# Mutating a minibinder against a methyltransferase type 11 domain

The target is a methyltransferase type 11 domain-containing protein from Eubacteriales.

Target sequence: MLSDADASFDSVISNGSLHEWEKPLCAFEEIHRVLRPGGRYCITDLRRDIYPVIKKLMYYTTQPKAMRAGMITSLMAAYTVCEITELLRNSALCGAAVTCDLFGLCISGKKE

Starting binder: MEKKKAIGLSKKGSEISEEQIKIYAKLLKKVLPNVEEPEIILKKALKKKVKSKNVFIIAVDENGKVEVVIFRLN

Backbone model:
């Protein structure tokens, strides 16, 4: 839980942890609560729906080789674009944009 | 401690690395383009506020005040 009062921040950022959030809807509520009107957020993570060739590329380029199993575990725990879009639709951040690139996704938006 | 809410367990919590600070600084500049010295502000705040075993969300105001958010397991 965020410890500060409502509407105290202009921005919220996160990278690489969304797939580990146990209660993402609660986290989205807290992000919305602490942002000032006009405040912006950007939440990034891996996405599970990458092309198979990209998954292979990530696997064989991950070093040291011992980190490869952990990378796969994180990838398999990650949301797809469709999954996170649907989750956001029922959340405090329902106006968020979801974009993606070859490797990951980004949830971004502005509190009205 | 024993009478406070339990601190949630992070499955992947770790000490924040210099490389992660750079990633967060790029994100911060994207959402708060007028911030000066984003790496310095984040490094200072995260060094003092971060426990390696929790999930982190970083909230920043326009003056550079940083809050590190720890999500708790229930």
């Amino acid at each position: 839980m965020l410890s500060d009062a409502d509407a105290s921040f202009d921005s919220v950022i996160s990278n690489g942890s969304l797939h580990e959030w146990e209660k993402p809807l609660c986290a989205f509520e807290e992000i919305h609560r602490v942002l000032r009107p006009g405040g912006r957020y950007c939440i990034t993570d891996l996405r599970r729906d990458i092309y198979p060739v990209i998954k292979k590329l990530m696997y064989y380029t991950t070093q040291p080789k011992a980190m490869r199993a952990g990378m796969i575990t994180s990838l398999m725990a990650a949301y797809t674009v469709c999954e996170i879009t649907e989750l956001l639709r029922n959340s405090a951040l329902c106006g968020a944009a979801v974009t993606c690139d070859l490797f990951g996704l980004c949830i971004s938006g502005k509190k009205e | 401690m024993e009478k406070k809410k339990a601190i949630g367990l992070s499955k992947k919590g770790s000490e924040i690395s210099e490389e992660q600070i750079k990633i967060y600084a790029k994100l911060l500049k994207k959402v708060l383009p007028n911030v000066e010295e984003p790496e310095i502000i984040l490094k200072k705040a995260l060094k003092k506020k971060v426990k390696s075993k929790n999930v982190f969300i970083i909230a920043v105001d326009e003056n550079g005040k940083v809050e590190v958010v720890i999500f708790r397991l229930n």

All structures and binding outcomes here are predicted from modeled interfaces, not measured.

## The binder's helices and first contacts

Is the binder mutant Y24R+A59E a gain, a loss or a wash?

Prediction: A large loss, with no reliable pose. In the parent, here the starting binder, Y24 on helix 2 packs against target I13, S14 and N15 and hydrogen-bonds to the N15 backbone. A59 on strand 1 touches target F9. Charges probably suit these partly nonpolar sites poorly.

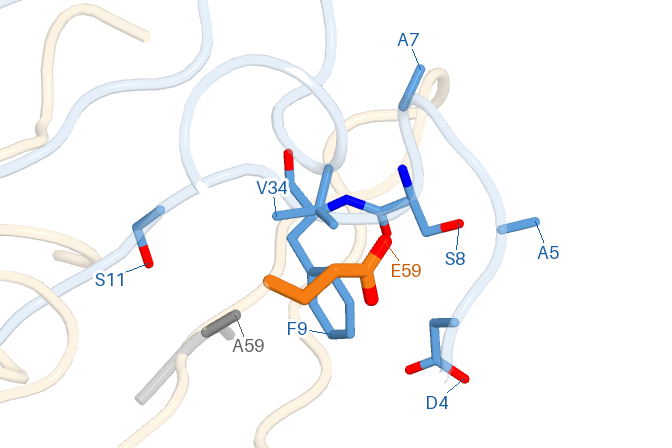
A59E near target F9, S11 and V34, with the old side chain gray, the new one orange and target residues blue. Throughout, dashed lines are the polar contacts of just the one model drawn; the text counts only contacts that most of the models share.

Would I7F+L9F strengthen the binder's modeled grip?

Prediction: No, it stays about the same. Neither I7 on helix 1 nor L9 in a loop has a steady contact. The new ring at 7 grazes target E20 and S74, and the one at 9 meets target N15, G16 and S17, perhaps too polar a surface to reward it.

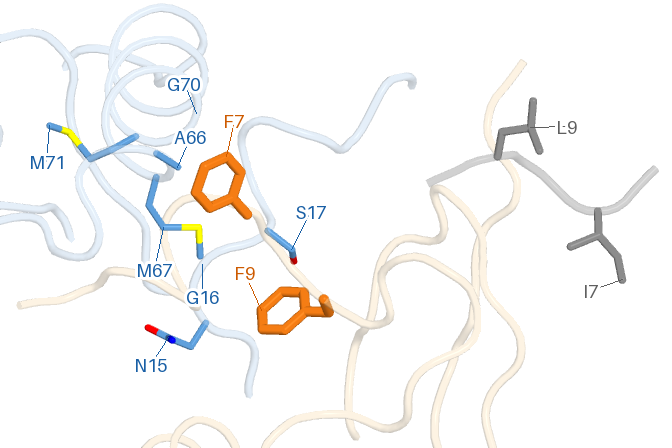
I7F+L9F near target N15, G16, S17 and M67.

With L46F+F71A, is predicted binding tightened or loosened?

Prediction: Seemingly neither. Position 46 on helix 3 makes no steady contact either way. Trimming F71 on strand 2 removes its contact with target A27, but binder L73 picks up A27 and M1, which may compensate.

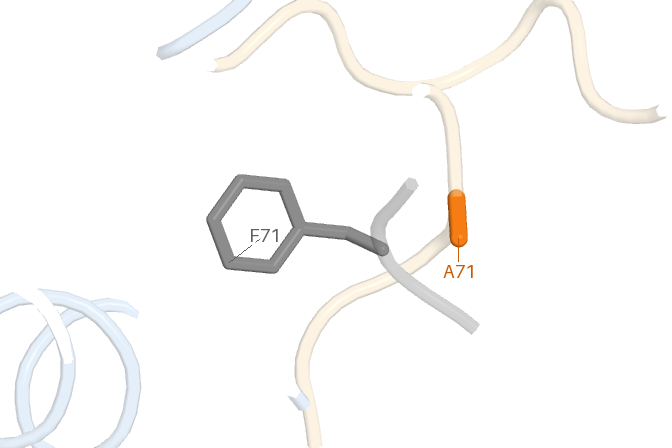
F71A, with no target residue near enough to draw.

Is K3F+E62K expected to bind better, worse or equally well?

Prediction: Better, and it becomes the parent. The pose shifts, and position 3 on helix 1, previously without a steady partner, packs against target E30, I31 and V34. Loop residue 62 keeps its backbone hydrogen bond to target D10 while shedding a like-charge pairing with it. Nonpolar packing and reduced repulsion could both contribute.

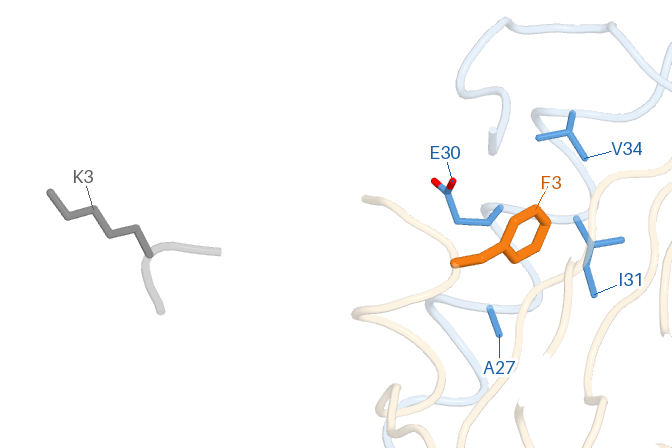
K3F near target A27, E30, I31 and V34.

## Helix 2 and the strands

How about K30I+E67H: gain, loss or wash?

Prediction: A loss. Position 30 on helix 2 only skims the target either way. On strand 2, H67 keeps target F9 but loses glutamate's hydrogen bond to the target's S3 backbone. The pose shifts and backbone bonds to target S11 and S14 disappear, suggesting a poorer seating of the strands.

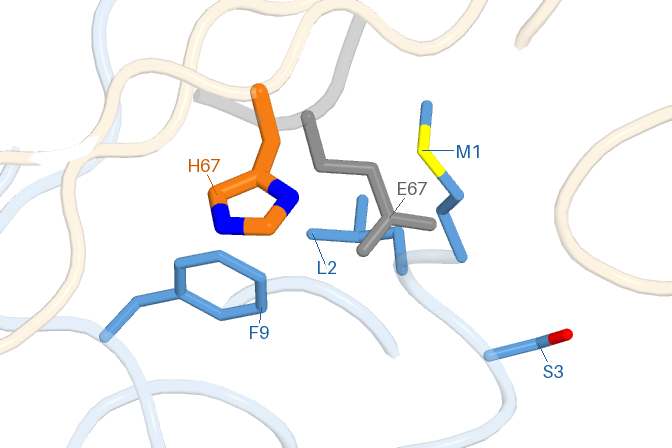
E67H near target L2, S3 and F9.

Does I23Q+F56Q improve the modeled hold?

Prediction: No, it is roughly unchanged. On helix 2, Q23 only brushes target N15, where isoleucine packs. On strand 1, Q56 keeps the backbone bond to target S14 and adds hydrogen bonding to S17. The polar gain may offset the lost packing.

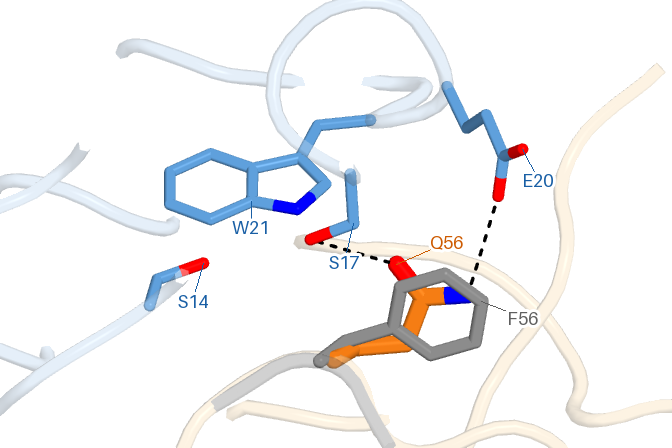
F56Q near target S14, S17 and W21.

Does A6S+L28A+F56Y tighten or loosen predicted binding?

Prediction: It loosens it greatly, leaving no dependable pose. In the parent, A6 on helix 1 packs on target C26 and A27, L28 on helix 2 grazes target S11 and I13, and F56 bonds through its backbone to target S14. Added hydroxyls could disturb close fits, and shrinking L28 might undermine the binder's own packing.

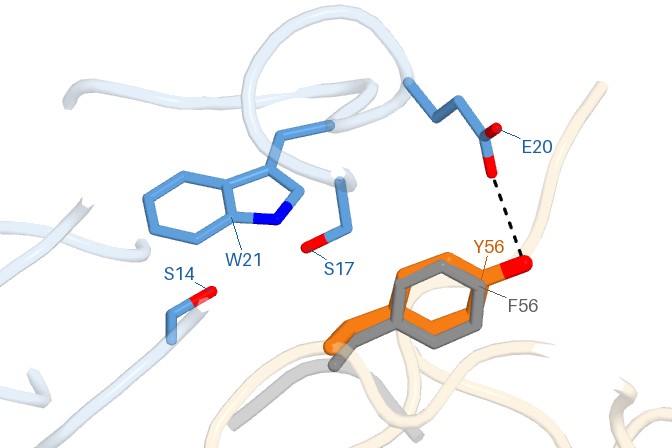
F56Y near target S14, S17, E20 and W21.

## Helix 1 and strand 2

Is K4P+I7F+F71L modeled as a better, worse or equivalent binder?

Prediction: Far better, and it is the new parent. In a shifted pose, position 7 moves from target W21 to G16 and L46, where leucine offers the ring a nonpolar partner. P4 on helix 1 gains a light touch on target M67, and L71 keeps target W21 but leaves E20. I7F brought no gain alongside L9F earlier, so its value may depend on context.

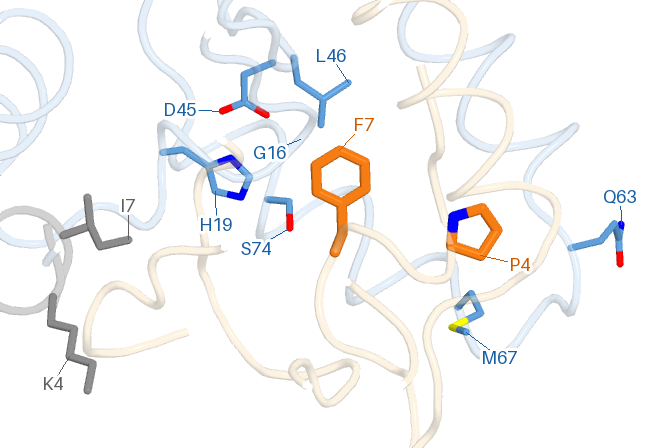
I7F+K4P near target G16, L46 and M67.

Is F7H+E67D+I70M a gain, a loss or a wash?

Prediction: A loss. The more polar H7 gives up target G16 and L46, and D67 sits near the like-charged target D4. On strand 2, M70 loses a faint contact with target M1. A new salt bridge from binder R72 to target E22 apparently cannot compensate.

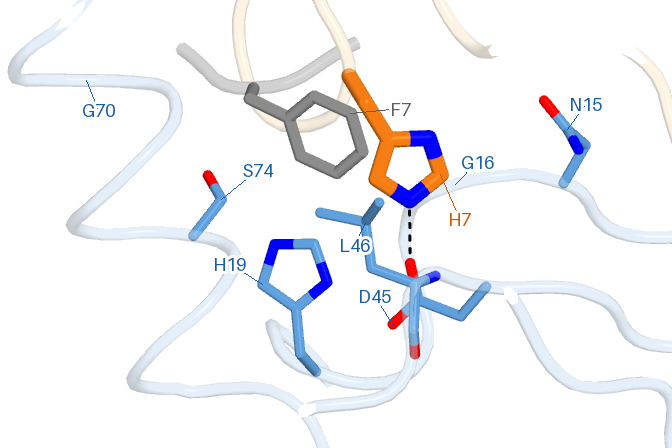
F7H near target G16, H19 and L46.

## Around the target's D10 to N15 stretch

Would I23V+K62F strengthen the computed grip?

Prediction: No, it weakens it sharply. V23 still packs on target N15, and F62 keeps both packing and backbone bonding with target D10. Losing a positive charge beside that aspartate may matter, and binder I57 and E67 lose target V12 and L2, but the contacts hardly explain so large a drop.

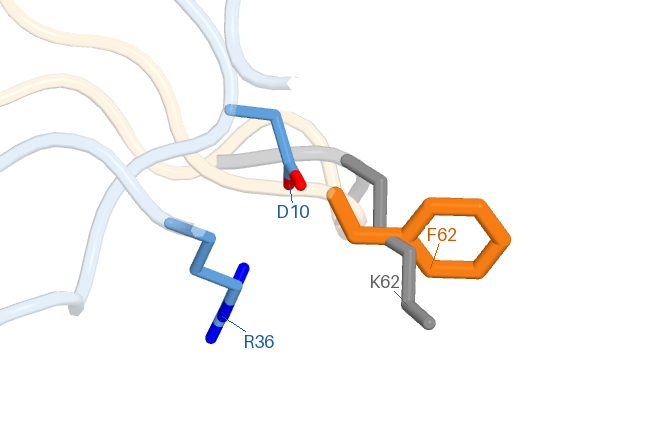
K62F near target D10 and R36.

With L27Q+A59L, is modeled binding tighter or looser?

Prediction: Tighter, so this becomes the parent. L27 on helix 2 packs on target I13 and N15. Glutamine keeps I13, adds C42, and hydrogen-bonds to T44 and the backbones of S14 and C42. L59 reaches beyond target F9 to V12 and V34. Each seems matched to its site, one polar and one greasy, though neither is tested alone.

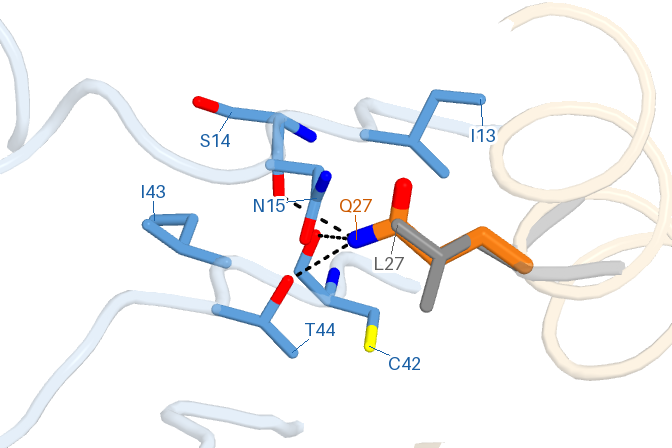
L27Q near target I13, S14, C42 and T44.

Is L32V+K65N expected to be better, worse or equivalent?

Prediction: Far worse, with no trustworthy pose. In the parent, loop residue L32 only grazes target D10 and S11, and K65 on strand 2 grazes target F9. Such faint contacts do not explain the result.

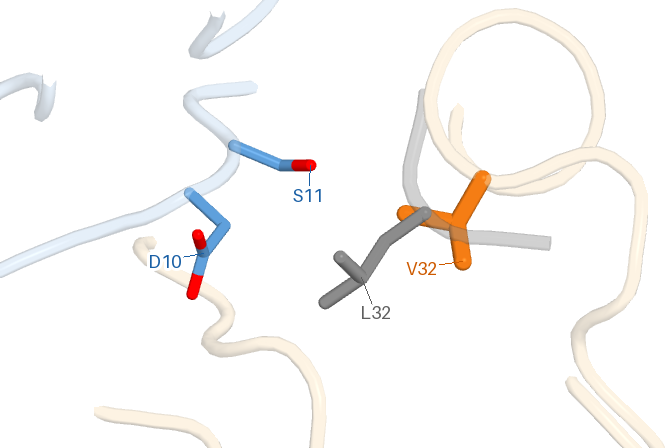
L32V near target D10 and S11.

What about I57V+D61W+E67L: gain, loss or wash?

Prediction: A heavy loss, and the pose is uncertain. On the parent's strand 1, I57 packs against target L2 and W21, and D61 against target F9, which E67 also touches. Valine may leave a gap, while tryptophan could crowd the area around F9.

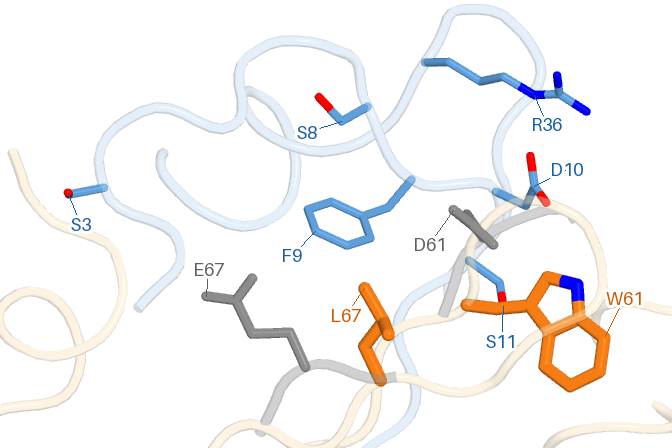
D61W+E67L near target S3, F9 and D10.

Would I23L+L28V+V55Y give a firmer modeled hold?

Prediction: No, a much weaker one, without a settled pose. The parent's I23, L28 and V55 (on strand 1) pack on target N15, I13 and E20, respectively. All three change shape, and valine's branching is also less favorable in a helix, but the cause cannot be isolated.

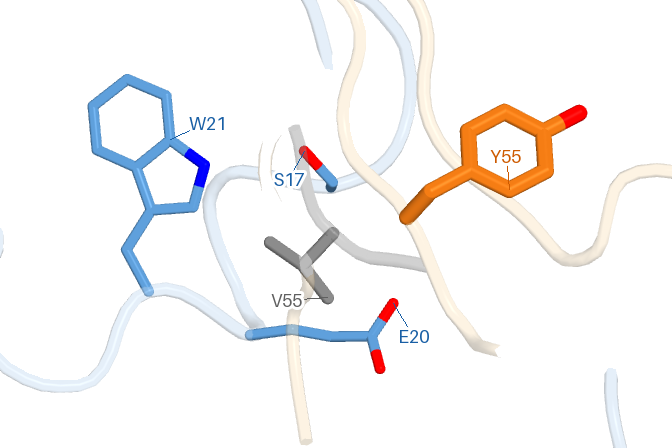
V55Y near target S17, E20 and W21.

## Strand 2 and the neighboring contacts

Does K12E+E67Y tighten or loosen predicted binding?

Prediction: It loosens it markedly. Binder loop position 12 has no steady contact with either charge. Y67 keeps target F9 but loses S3, while V60 loses a backbone bond to target S11 and K62 stops packing on target D10. The bulky ring may unsettle the nearby strand pairing.

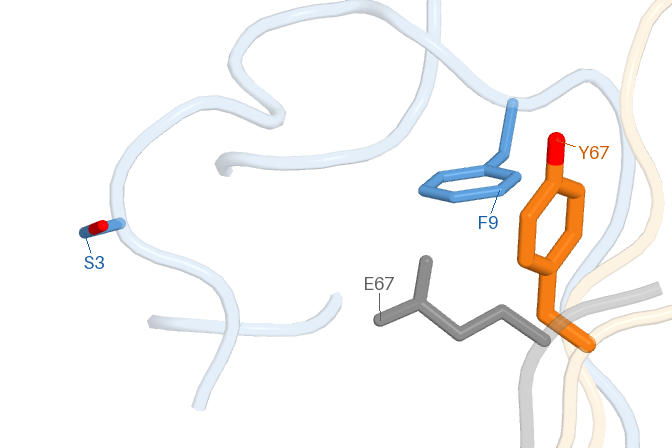
E67Y near target S3 and F9.

Is V31R+E67R+L71M computed to be better, worse or equivalent?

Prediction: Much worse, with no convincing pose. The parent's V31 on helix 2 packs against target S11, R40 and Y41, where arginine could bring crowding and repulsion from R40. The other mutations reverse the charge beside target S3 and F9 and alter the side chain on target W21.

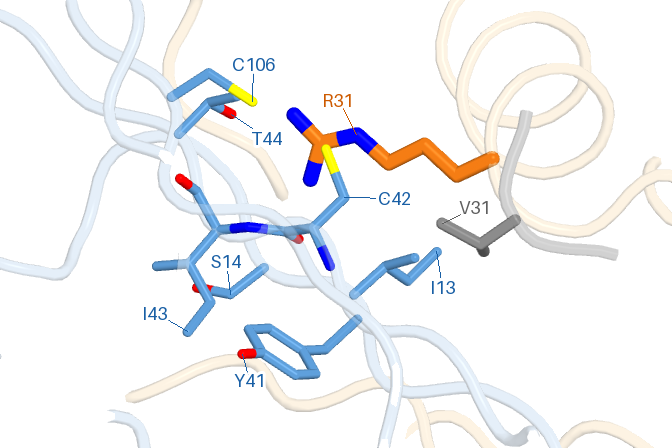
V31R near target I13, Y41 and C42.

Is Q27T+I57Y+V69L a gain, a loss or a wash?

Prediction: A large loss, with no reliable placement. Threonine is probably too short for Q27's hydrogen bonds to target S14, C42 and T44. I57 and V69 (on strand 2) both pack on target L2 in the parent, so enlarging them together may overfill that space.

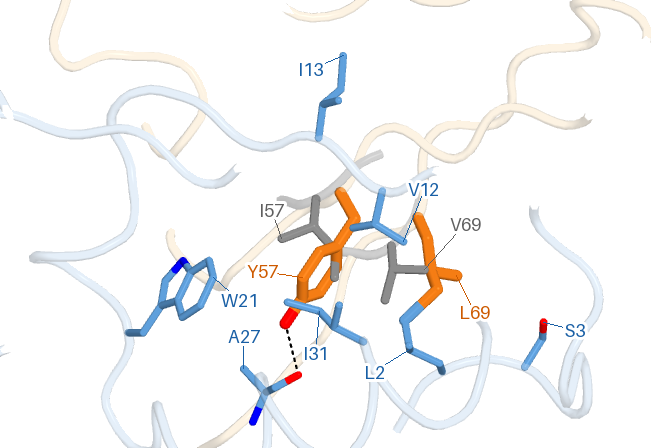
I57Y+V69L near target L2, V12 and W21.

Would L28M+E67Y+L71V strengthen the modeled grip?

Prediction: No, it weakens it greatly, and no clear pose emerges. The parent's L28 rests on target I13 and L71 on target W21, fits that a flexible methionine and a shorter valine may not reproduce. E67Y appears in both this and an earlier steep decline, making it a suspect.

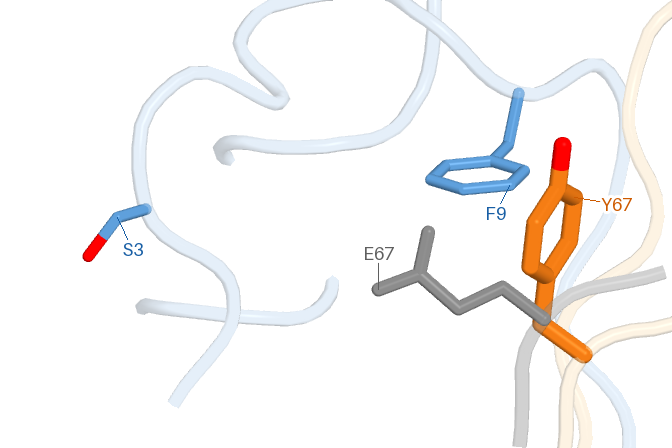
E67Y near target S3 and F9.

With F7V+L32N+V60Y, is predicted binding tightened or loosened?

Prediction: Greatly loosened, in a shifted pose. V7 loses target L46, and N32 only skims target D10, S11 and R40. On strand 1, V60 bonds through its backbone to target D10 and S11, whereas Y60 has no steady contact. Losing that pairing is a plausible cause.

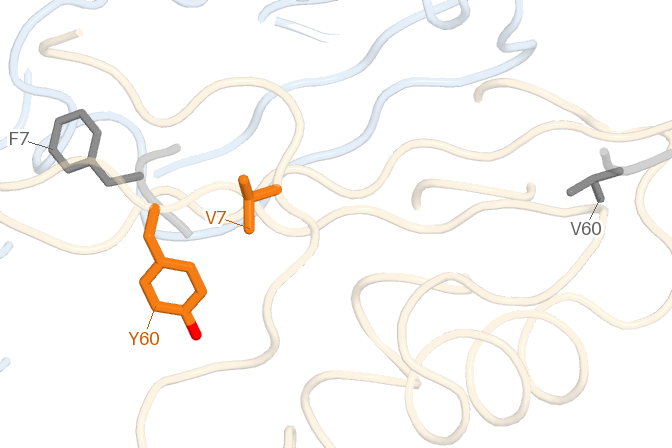
V60Y+F7V, with no target residue near enough to draw.

## What the target wants

The best design carries K3F+K4P+I7F+L27Q+A59L+E62K+F71L and is predicted to bind far better than the start, with a confidently modeled interface.

Final binder: MEFPKAFGLSKKGSEISEEQIKIYAKQLKKVLPNVEEPEIILKKALKKKVKSKNVFIILVDKNGKVEVVILRLN

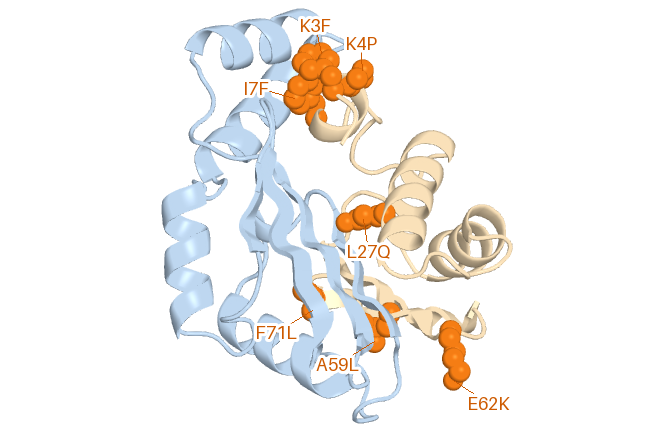
The final complex, with the target pale blue, the binder pale orange and side chains that differ from the start as orange spheres.

The predictions favor a binder strand that pairs through the backbones of I58 and V60 with target D10, S11 and I13. Nonpolar side chains flank it: L59 on target F9, V12 and V34, I57 and V69 on target L2, and I57 and L71 on target W21.

On helix 2, they favor Y24 bonding to the target's N15 backbone, L28 on target I13, a compact V31 by target R40 and Y41, and glutamine at 27 to reach target S14, C42 and T44. Helix 1 supplies aromatic rings, with F7 on target L46 and F3 ending up on target F103. Lysine at 62 appears to suit target D10, despite the nearby target R36.

The predictions disfavor charges at binder positions 24, 31 and 59, bulky rings at 55, 57, 60 and 61, and replacing F7, L28 or E67. Every mutant combines mutations, so these preferences at single positions remain inferences.